# Tuning a Minibinder Against Dihydrolipoamide Dehydrogenase

The target, a Flavobacteriaceae sequence annotated as dihydrolipoamide dehydrogenase: MKKIFVLLFSTTLLFTACSDDDDFIDTDTIARTFEIDNVDFVSNDGLDARVTIPVPNTIEVFEQDVPLVYVVDPVATADTGSEVWEQLPATYFLDGGLTVQYRPTFIFDAQRGIFDIIVTLESNDFVAVPNTFTQNQIFRIVIIPSDFAAQNPNIDLSNLDQVQSALNLEF

The starting 63-residue minibinder: RPFLFRFDFDGLNPYQQYLRFNQLLQQFFREYRGDPDFAELFRELLREHREYFPHFSFYYREQ

Predicted starting complex, target first:
């Protein structure tokens, strides 16, 4: 059960012969990853800020896929001096009742086969949000089949190190 | 305010559950932004929905 990668067979757009070994490619069972850095959130209305992260066109994404989005946690990283990855949505309850949240939206255009990830940075008082939340953010994205969590119940998906190790991912 | 923002997630696949919860989060910020109890209400919202999102997390810092 532990660390068992469940490969789902699919007849989708990949040009592989289906087999039971690691050489075949099935887009329903292979996680796809990328990192984006130097992300700045700029608000047009002073209430929230949105950034659109297009999935690279070298990555095929299907409607049933689920995005896992991680941010370098600006509070924990400052406290520890090491990069700490936090799964989105991530909520920070700061001093004075200030609440800050990164919230991901995954948009799939079935006709075009295009996925976008929109990250919304929102707050009950956006003007007060420190620059450590709005400037030079780094995200990592892992796109997995929708049944991955059920088939891998021992993997803590909120822990990027566990996900990365379990799926042998490189960013 | 238990139940104020409770949605029924039964019968939804994980992605549909995420989309419904995403709508709830957006609506909460829009409607409660000026409430002096915002943080406490939002903590309760997250607590009541935790069972639907086992990988859902939040970072918490308090004085």
């Amino acid at each position: 059960m532990k660390k068992i990668f469940v490969l789902l067979f699919s007849t989708t757009l990949l040009f592989t012969a289906c087999s039971d070994d690691d050489d075949f490619i099935d887009t329903d069972t292979i996680a796809r990853t990328f990192e984006i850095d130097n992300v700045d959130f700029v608000s047009n209305d002073g209430l929230d800020a949105r950034v659109t992260i297009p999935v690279p066109n070298t990555i095929e994404v299907f409607e049933q896929d689920v995005p896992l989005v991680y941010v370098v946690d600006p509070v924990a990283t400052a406290d520890t001096g090491s990069e700490v990855w936090e799964q989105l949505p991530a909520t920070y309850f700061l001093d004075g009742g200030l609440t800050v949240q990164y919230r991901p939206t995954f948009i799939f255009d079935a006709q075009r086969g295009i996925f976008d990830i929109i990250v919304t940075l929102e707050s009950n008082d956006f003007v007060a949000v420190p620059n450590t939340f709005t400037q030079n953010q780094i995200f990592r994205i892992v796109i997995i089949p929708s049944d991955f969590a059920a088939q891998n119940p021992n993997i803590d998906l909120s822990n990027l190190d566990q996900v990365q190790s379990a799926l042998n991912l490189e960013f | 305010r238990p139940f104020l923002f409770r949605f029924d997630f039964d019968g939804l696949n994980p992605y549909q559950q995420y989309l419904r919860f995403n709508q709830l989060l957006q609506q909460f910020f829009r409607e409660y932004r000026g409430d002096p109890d915002f943080a406490e209400l939002f903590r309760e919202l997250l607590r009541e929905h935790r069972e639907y999102f086992p990988h859902f997390s939040f970072y918490y810092r308090e004085q």

The binder's first helix lies across target P89, R103 and F106, and its second covers target T91, F93 and T99. A binder strand pairs with the target backbone at T91 and F93.

Structures and binding effects here are all computed, not measured. Every swap is in the binder, and each variant is compared with the baseline, the best design so far.

## 1. N22F+F38L+R61S

Problem: N22 touches target R103 and hydrogen-bonds to the P104 backbone, F38 rests on target T99 and N124, and R61 forms a salt bridge with target D79. What does N22F+F38L+R61S do?

Solution: The variant ranks far lower, with no reliable placement on the target. Serine cannot keep the salt bridge, but the three effects cannot be separated.

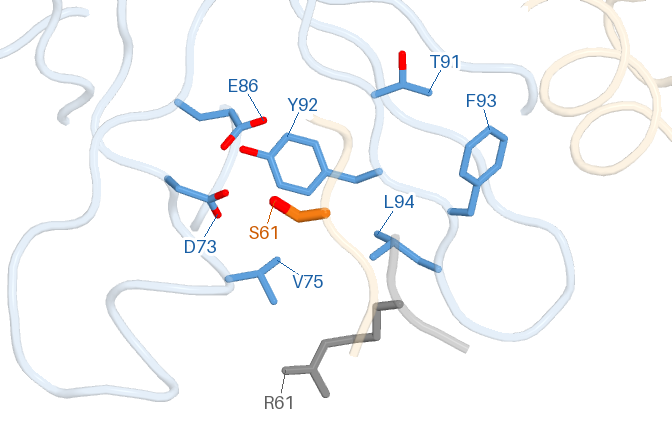
R61S overlaid on the earlier pose near target V75, Y92 and F93, with the old side chain gray, the new one orange and target residues blue. Throughout, dashed lines are the polar contacts of just the one model drawn; some don't hold up in repeat predictions, and the text doesn't count them.

## 2. N22S+F42R+Y59P

Problem: N22 sits by target R103, F42 covers target T91, F93, T99 and Q101, and Y59 pairs with the target backbone at T91. How does N22S+F42R+Y59P fare?

Solution: Computed binding drops sharply, and the docking is uncertain. Proline lacks the backbone NH used in strand pairing, and arginine puts charge where a ring lay. Either could be responsible.

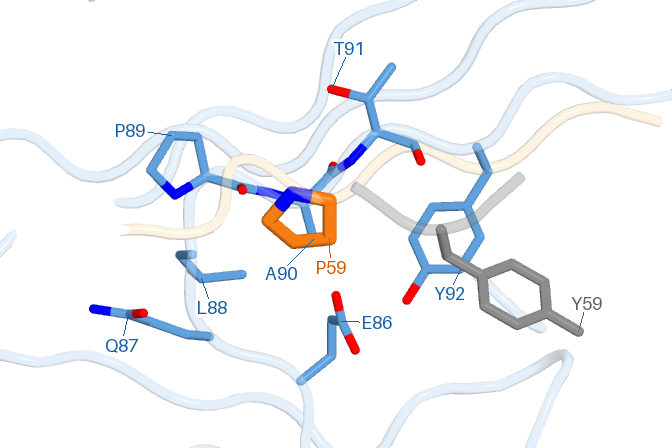
Y59P overlaid on the earlier pose beside target A90, T91 and Y92.

## 3. F29W+F38M+R61N

Problem: F29 lies against target Q101, E122 and S123, F38 against target T99 and N124, and R61 reaches target D79. What follows from F29W+F38M+R61N?

Solution: The calculation strongly disfavors it and finds no convincing complex. Added bulk, a lost ring and a lost charge are all possible causes.

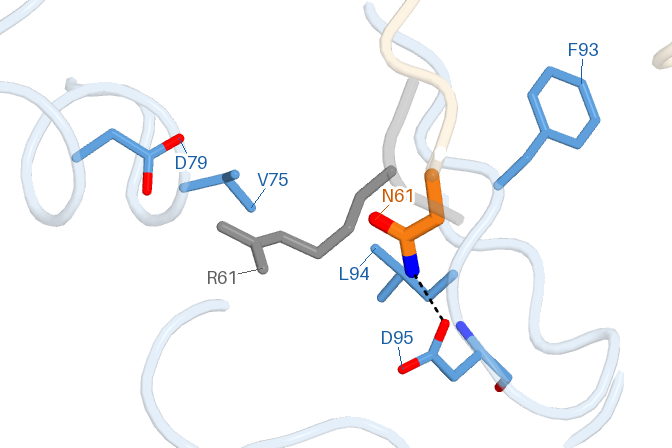
R61N near target V75, D79 and F93.

## 4. Y15R+N22S+Q26F

Problem: Along the first helix, Y15 touches target F106, while N22 and Q26 meet target R103. What happens with Y15R+N22S+Q26F?

Solution: Predicted binding is improved, and this becomes the baseline. The pose shifts. R15 hydrogen-bonds to the target backbone at E63 and D65, S22 bonds to target R103 and the P104 backbone, and F26 lies against R103. Arginine's long reach toward backbone carbonyls may help, though no single swap can claim the gain.

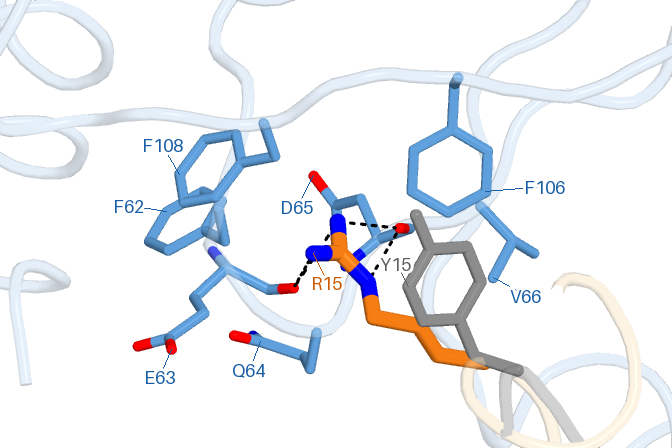
Y15R among target E63, D65, V66 and F106.

## 5. Y59R

Problem: Y59 now hydrogen-bonds to target D73, touches E86, A90 and Y92, and pairs with the backbone at P89 and T91. What does Y59R change?

Solution: This variant ranks lower. R59 gains a salt bridge with target E86 and hydrogen bonds to S158, but the ring contacts and its strand pairing disappear. In this baseline, the losses apparently outweigh the gains.

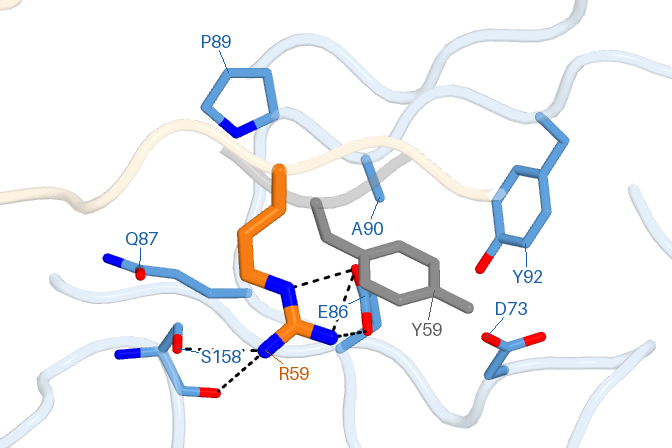
Y59R with target D73, E86, Y92 and S158.

## 6. R15H+F29D+R61M

Problem: R15 bonds to the target backbone, F29 sits beside target E122, and R61 pairs with target D79. Where does R15H+F29D+R61M land?

Solution: Predicted binding is much weaker, with no dependable binding mode. The swaps remove two positive charges and add a negative one, plausibly a poor match for this acidic target.

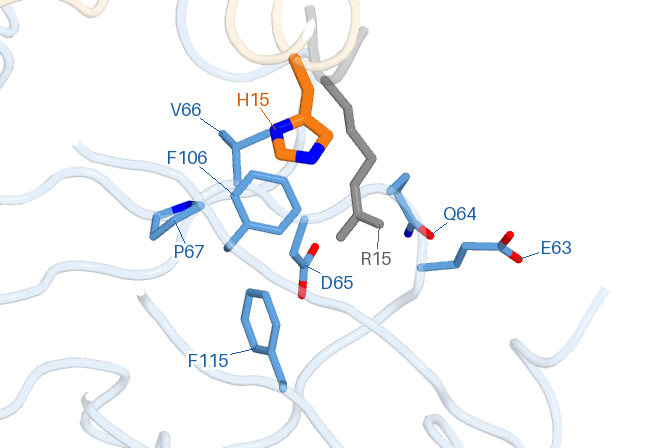
R15H overlaid on the earlier pose near target E63, D65 and F106.

## 7. F38M

Problem: F38, in the second helix, rests on target T99 and N124. What is the effect of F38M alone?

Solution: Computed binding goes down steeply, and the binder has no trustworthy position. Methionine is hydrophobic too, so the ring's flat, rigid shape probably matters. This swap may also have been enough to sink variant 3.

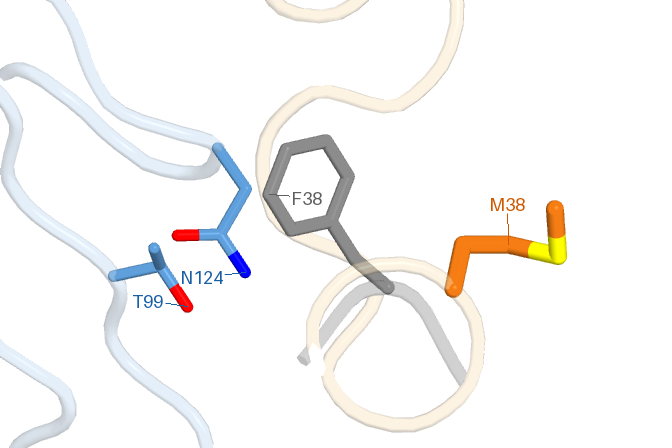
F38M overlaid on the earlier pose by target T99 and N124.

## 8. Y18M+R43W+F58Q

Problem: Y18 contacts target P67 and P104 through F106, R43 leans on target F93, and F58 touches target P89. How does Y18M+R43W+F58Q compare?

Solution: It ranks far below the baseline, without a credible docked structure. Losing the broad contact of Y18 is one possible cause among three.

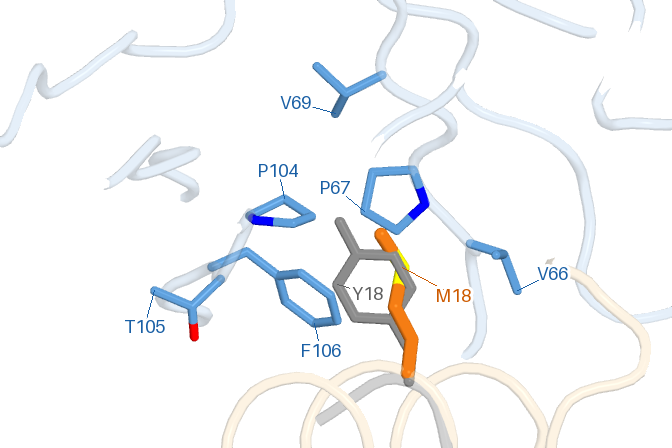
Y18M near target P67, P104 and F106.

## 9. P14Y+F58S

Problem: P14, at the start of the first helix, touches target S146, and F58 touches target P89. What comes of P14Y+F58S?

Solution: The calculation favors the pair, making it the new baseline. Y14 reaches target V66, L68, A149 and L157, a hydrophobic patch that suits a large ring. S58 only grazes target T91, and R15 loses its bond to target D65. The new patch is the likelier source of the gain, though the swaps come together.

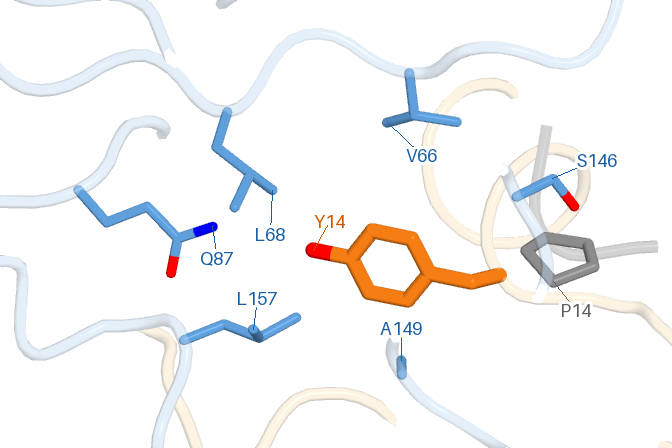
P14Y with target V66, L68, A149 and L157.

## 10. E48R

Problem: E48, in the second helix, has no lasting contact with the target. Does the charge reversal E48R register?

Solution: Predicted binding is essentially unchanged, so E48 stays. R48 also makes no lasting contact, so extra positive charge here seems to offer little.

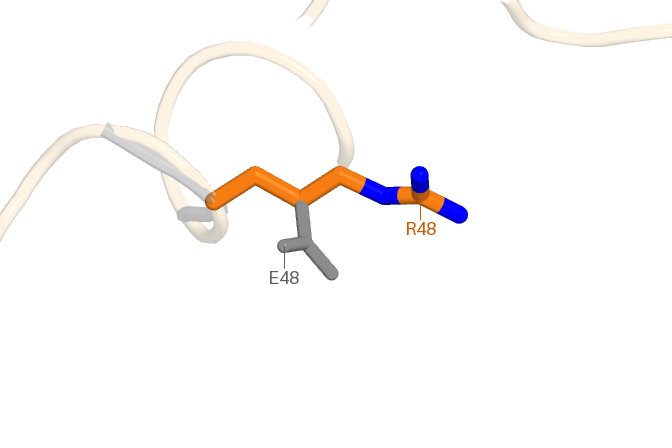
E48R, with no target residue close enough to draw.

## 11. F42Y

Problem: F42 covers target T91, F93, T99 and Q101. What does the added hydroxyl of F42Y do?

Solution: Computed binding goes down. Y42 keeps the first three contacts and hydrogen-bonds to target Q101. That bond may not repay the cost of taking a hydroxyl out of water.

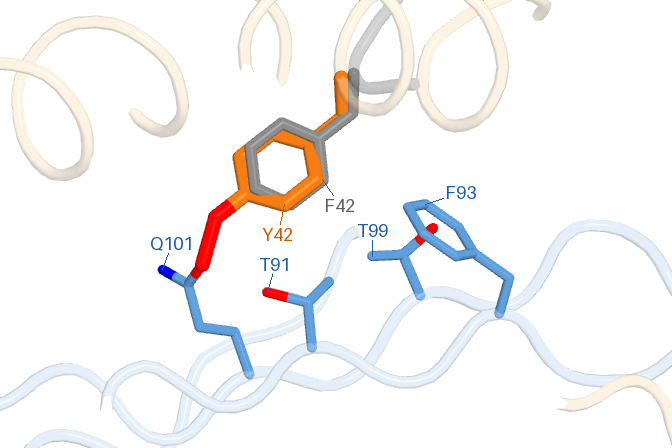
F42Y against target T91, F93, T99 and Q101.

## 12. Y18Q+L25I

Problem: Y18 touches target V66, P67, P104 and F106 and bonds to the P67 backbone, while L25 spans target P89 and R103. How does Y18Q+L25I rank?

Solution: It ranks lower. Q18 merely brushes the target's P67 and P104, I25 loses target P89, and binder Y14 slips off target A149 and L157. Looser packing along the helix is the likely reason.

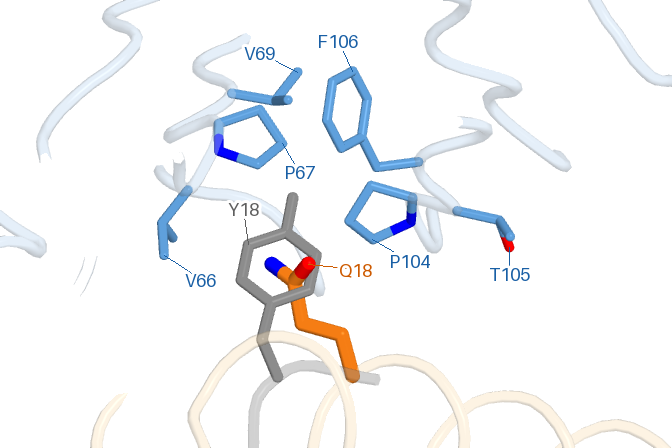
Y18Q beside target V66, P67, P104 and F106.

## 13. Y59K+E62R

Problem: Y59 pairs with the target backbone at T91 and touches Y92, while binder E62 skims target D95. What does Y59K+E62R bring?

Solution: The ranking holds about level, and the baseline stays. K59 trades tyrosine's contacts for a salt bridge with target E86, and R62 remains peripheral. Y59 has less to lose here than in variant 5, which may explain the milder result, though R62 could contribute.

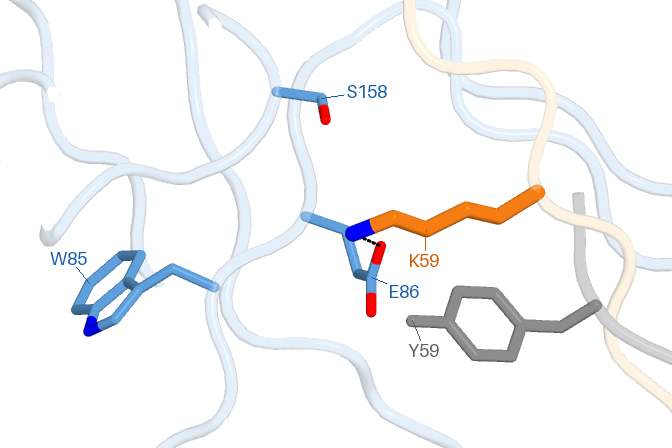
Y59K near target W85, E86 and S158, with the old binder overlaid on the new pose.

## 14. Y14Q

Problem: Y14 sits on target V66, L68, A149 and L157. What happens with Y14Q?

Solution: Predicted binding is greatly reduced. Q14 leaves the patch and touches only target S146, as proline did. This supports the idea that tyrosine's hydrophobic contacts drove the gain in variant 9.

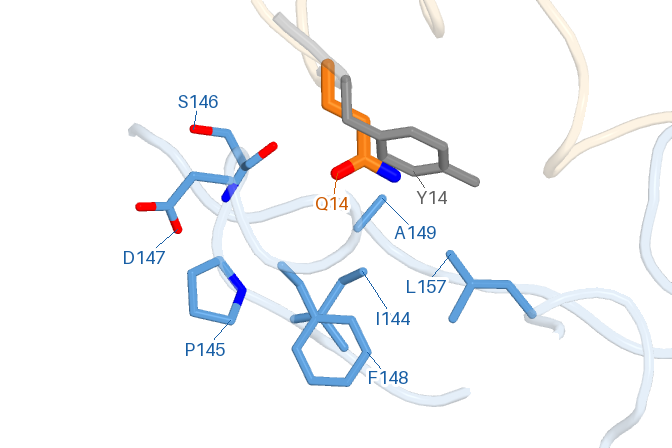
Y14Q near target S146, A149 and L157.

## 15. F26Y

Problem: F26 lies against target R103. Does F26Y make a difference?

Solution: Computed binding hardly moves, and F26 is kept. Y26 makes the same contact, suggesting that either ring can sit against the arginine.

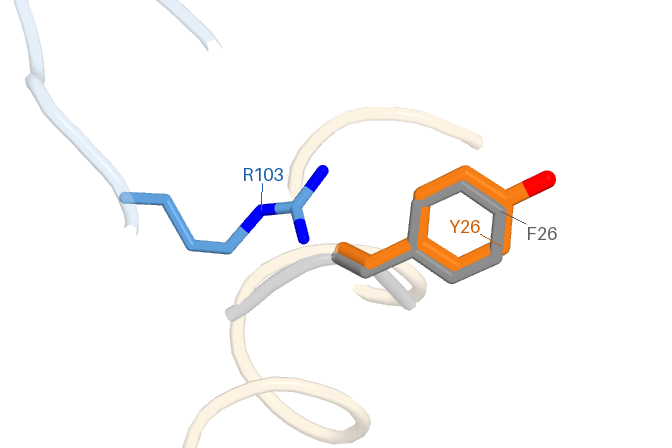
F26Y beside target R103.

## 16. R20L

Problem: R20, in the first helix, makes no sustained contact with the target. What does R20L do?

Solution: Predicted binding is stronger, and the variant becomes the baseline. L20 makes no sustained contact either, so the contacts do not explain the gain. An effect on the binder's own fold is one guess.

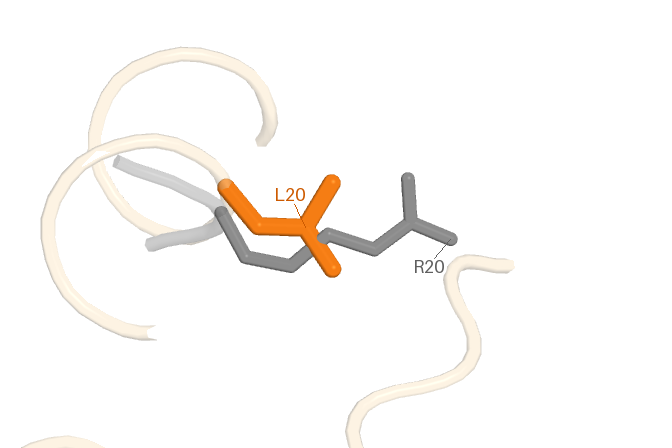
R20L, with no target residue near enough to show.

## 17. F42Y+E48R

Problem: F42 still covers target T91, F93, T99 and Q101, and E48 stays clear of the target. How does F42Y+E48R fare on this baseline?

Solution: The pair is strongly disfavored by the calculation. Y42 hydrogen-bonds to target T91 and Q101 but loses T99, while R48 forms no lasting contact. The earlier single swaps point toward the hydroxyl, though they do not account for a drop this large.

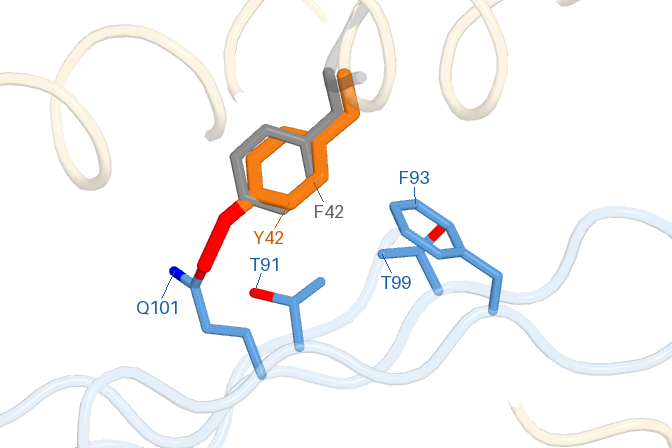
F42Y among target T91, F93, T99 and Q101.

## What this target wants

The best design is variant 16, carrying P14Y+Y15R+R20L+N22S+Q26F+F58S. It ranks far above the start, and its predicted interface is confident.

Its sequence: RPFLFRFDFDGLNYRQQYLLFSQLLFQFFREYRGDPDFAELFRELLREHREYFPHFSSYYREQ

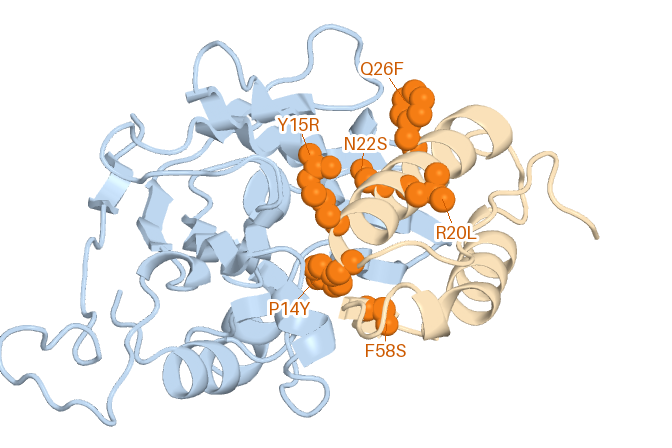
The final complex, with the target pale blue, the binder pale orange and side chains that differ from the start as orange spheres.

On the binder's first helix, the predictions favor a large ring at 14 for the hydrophobic patch around target V66 and L157. They also favor R15 reaching the target backbone, Y18 against target P67, and S22, L25 and either F26 or Y26 around target R103, although the evidence for 15, 18, 22 and 25 comes from combined swaps. Leucine is preferred to arginine at 20, for unclear reasons.

On the second helix, they favor phenylalanine at 38 and 42, over the target surface around T99. Every baseline also keeps F29, strand pairing with target T91 and F93, and the salt bridge from R61 to target D79.

The calculation argues against glutamine at 14, methionine at 38 and tyrosine at 42. At 42 and 59, a new hydrogen bond or salt bridge brings no predicted gain, so this site appears to reward well-fitted rings more than added polar contacts.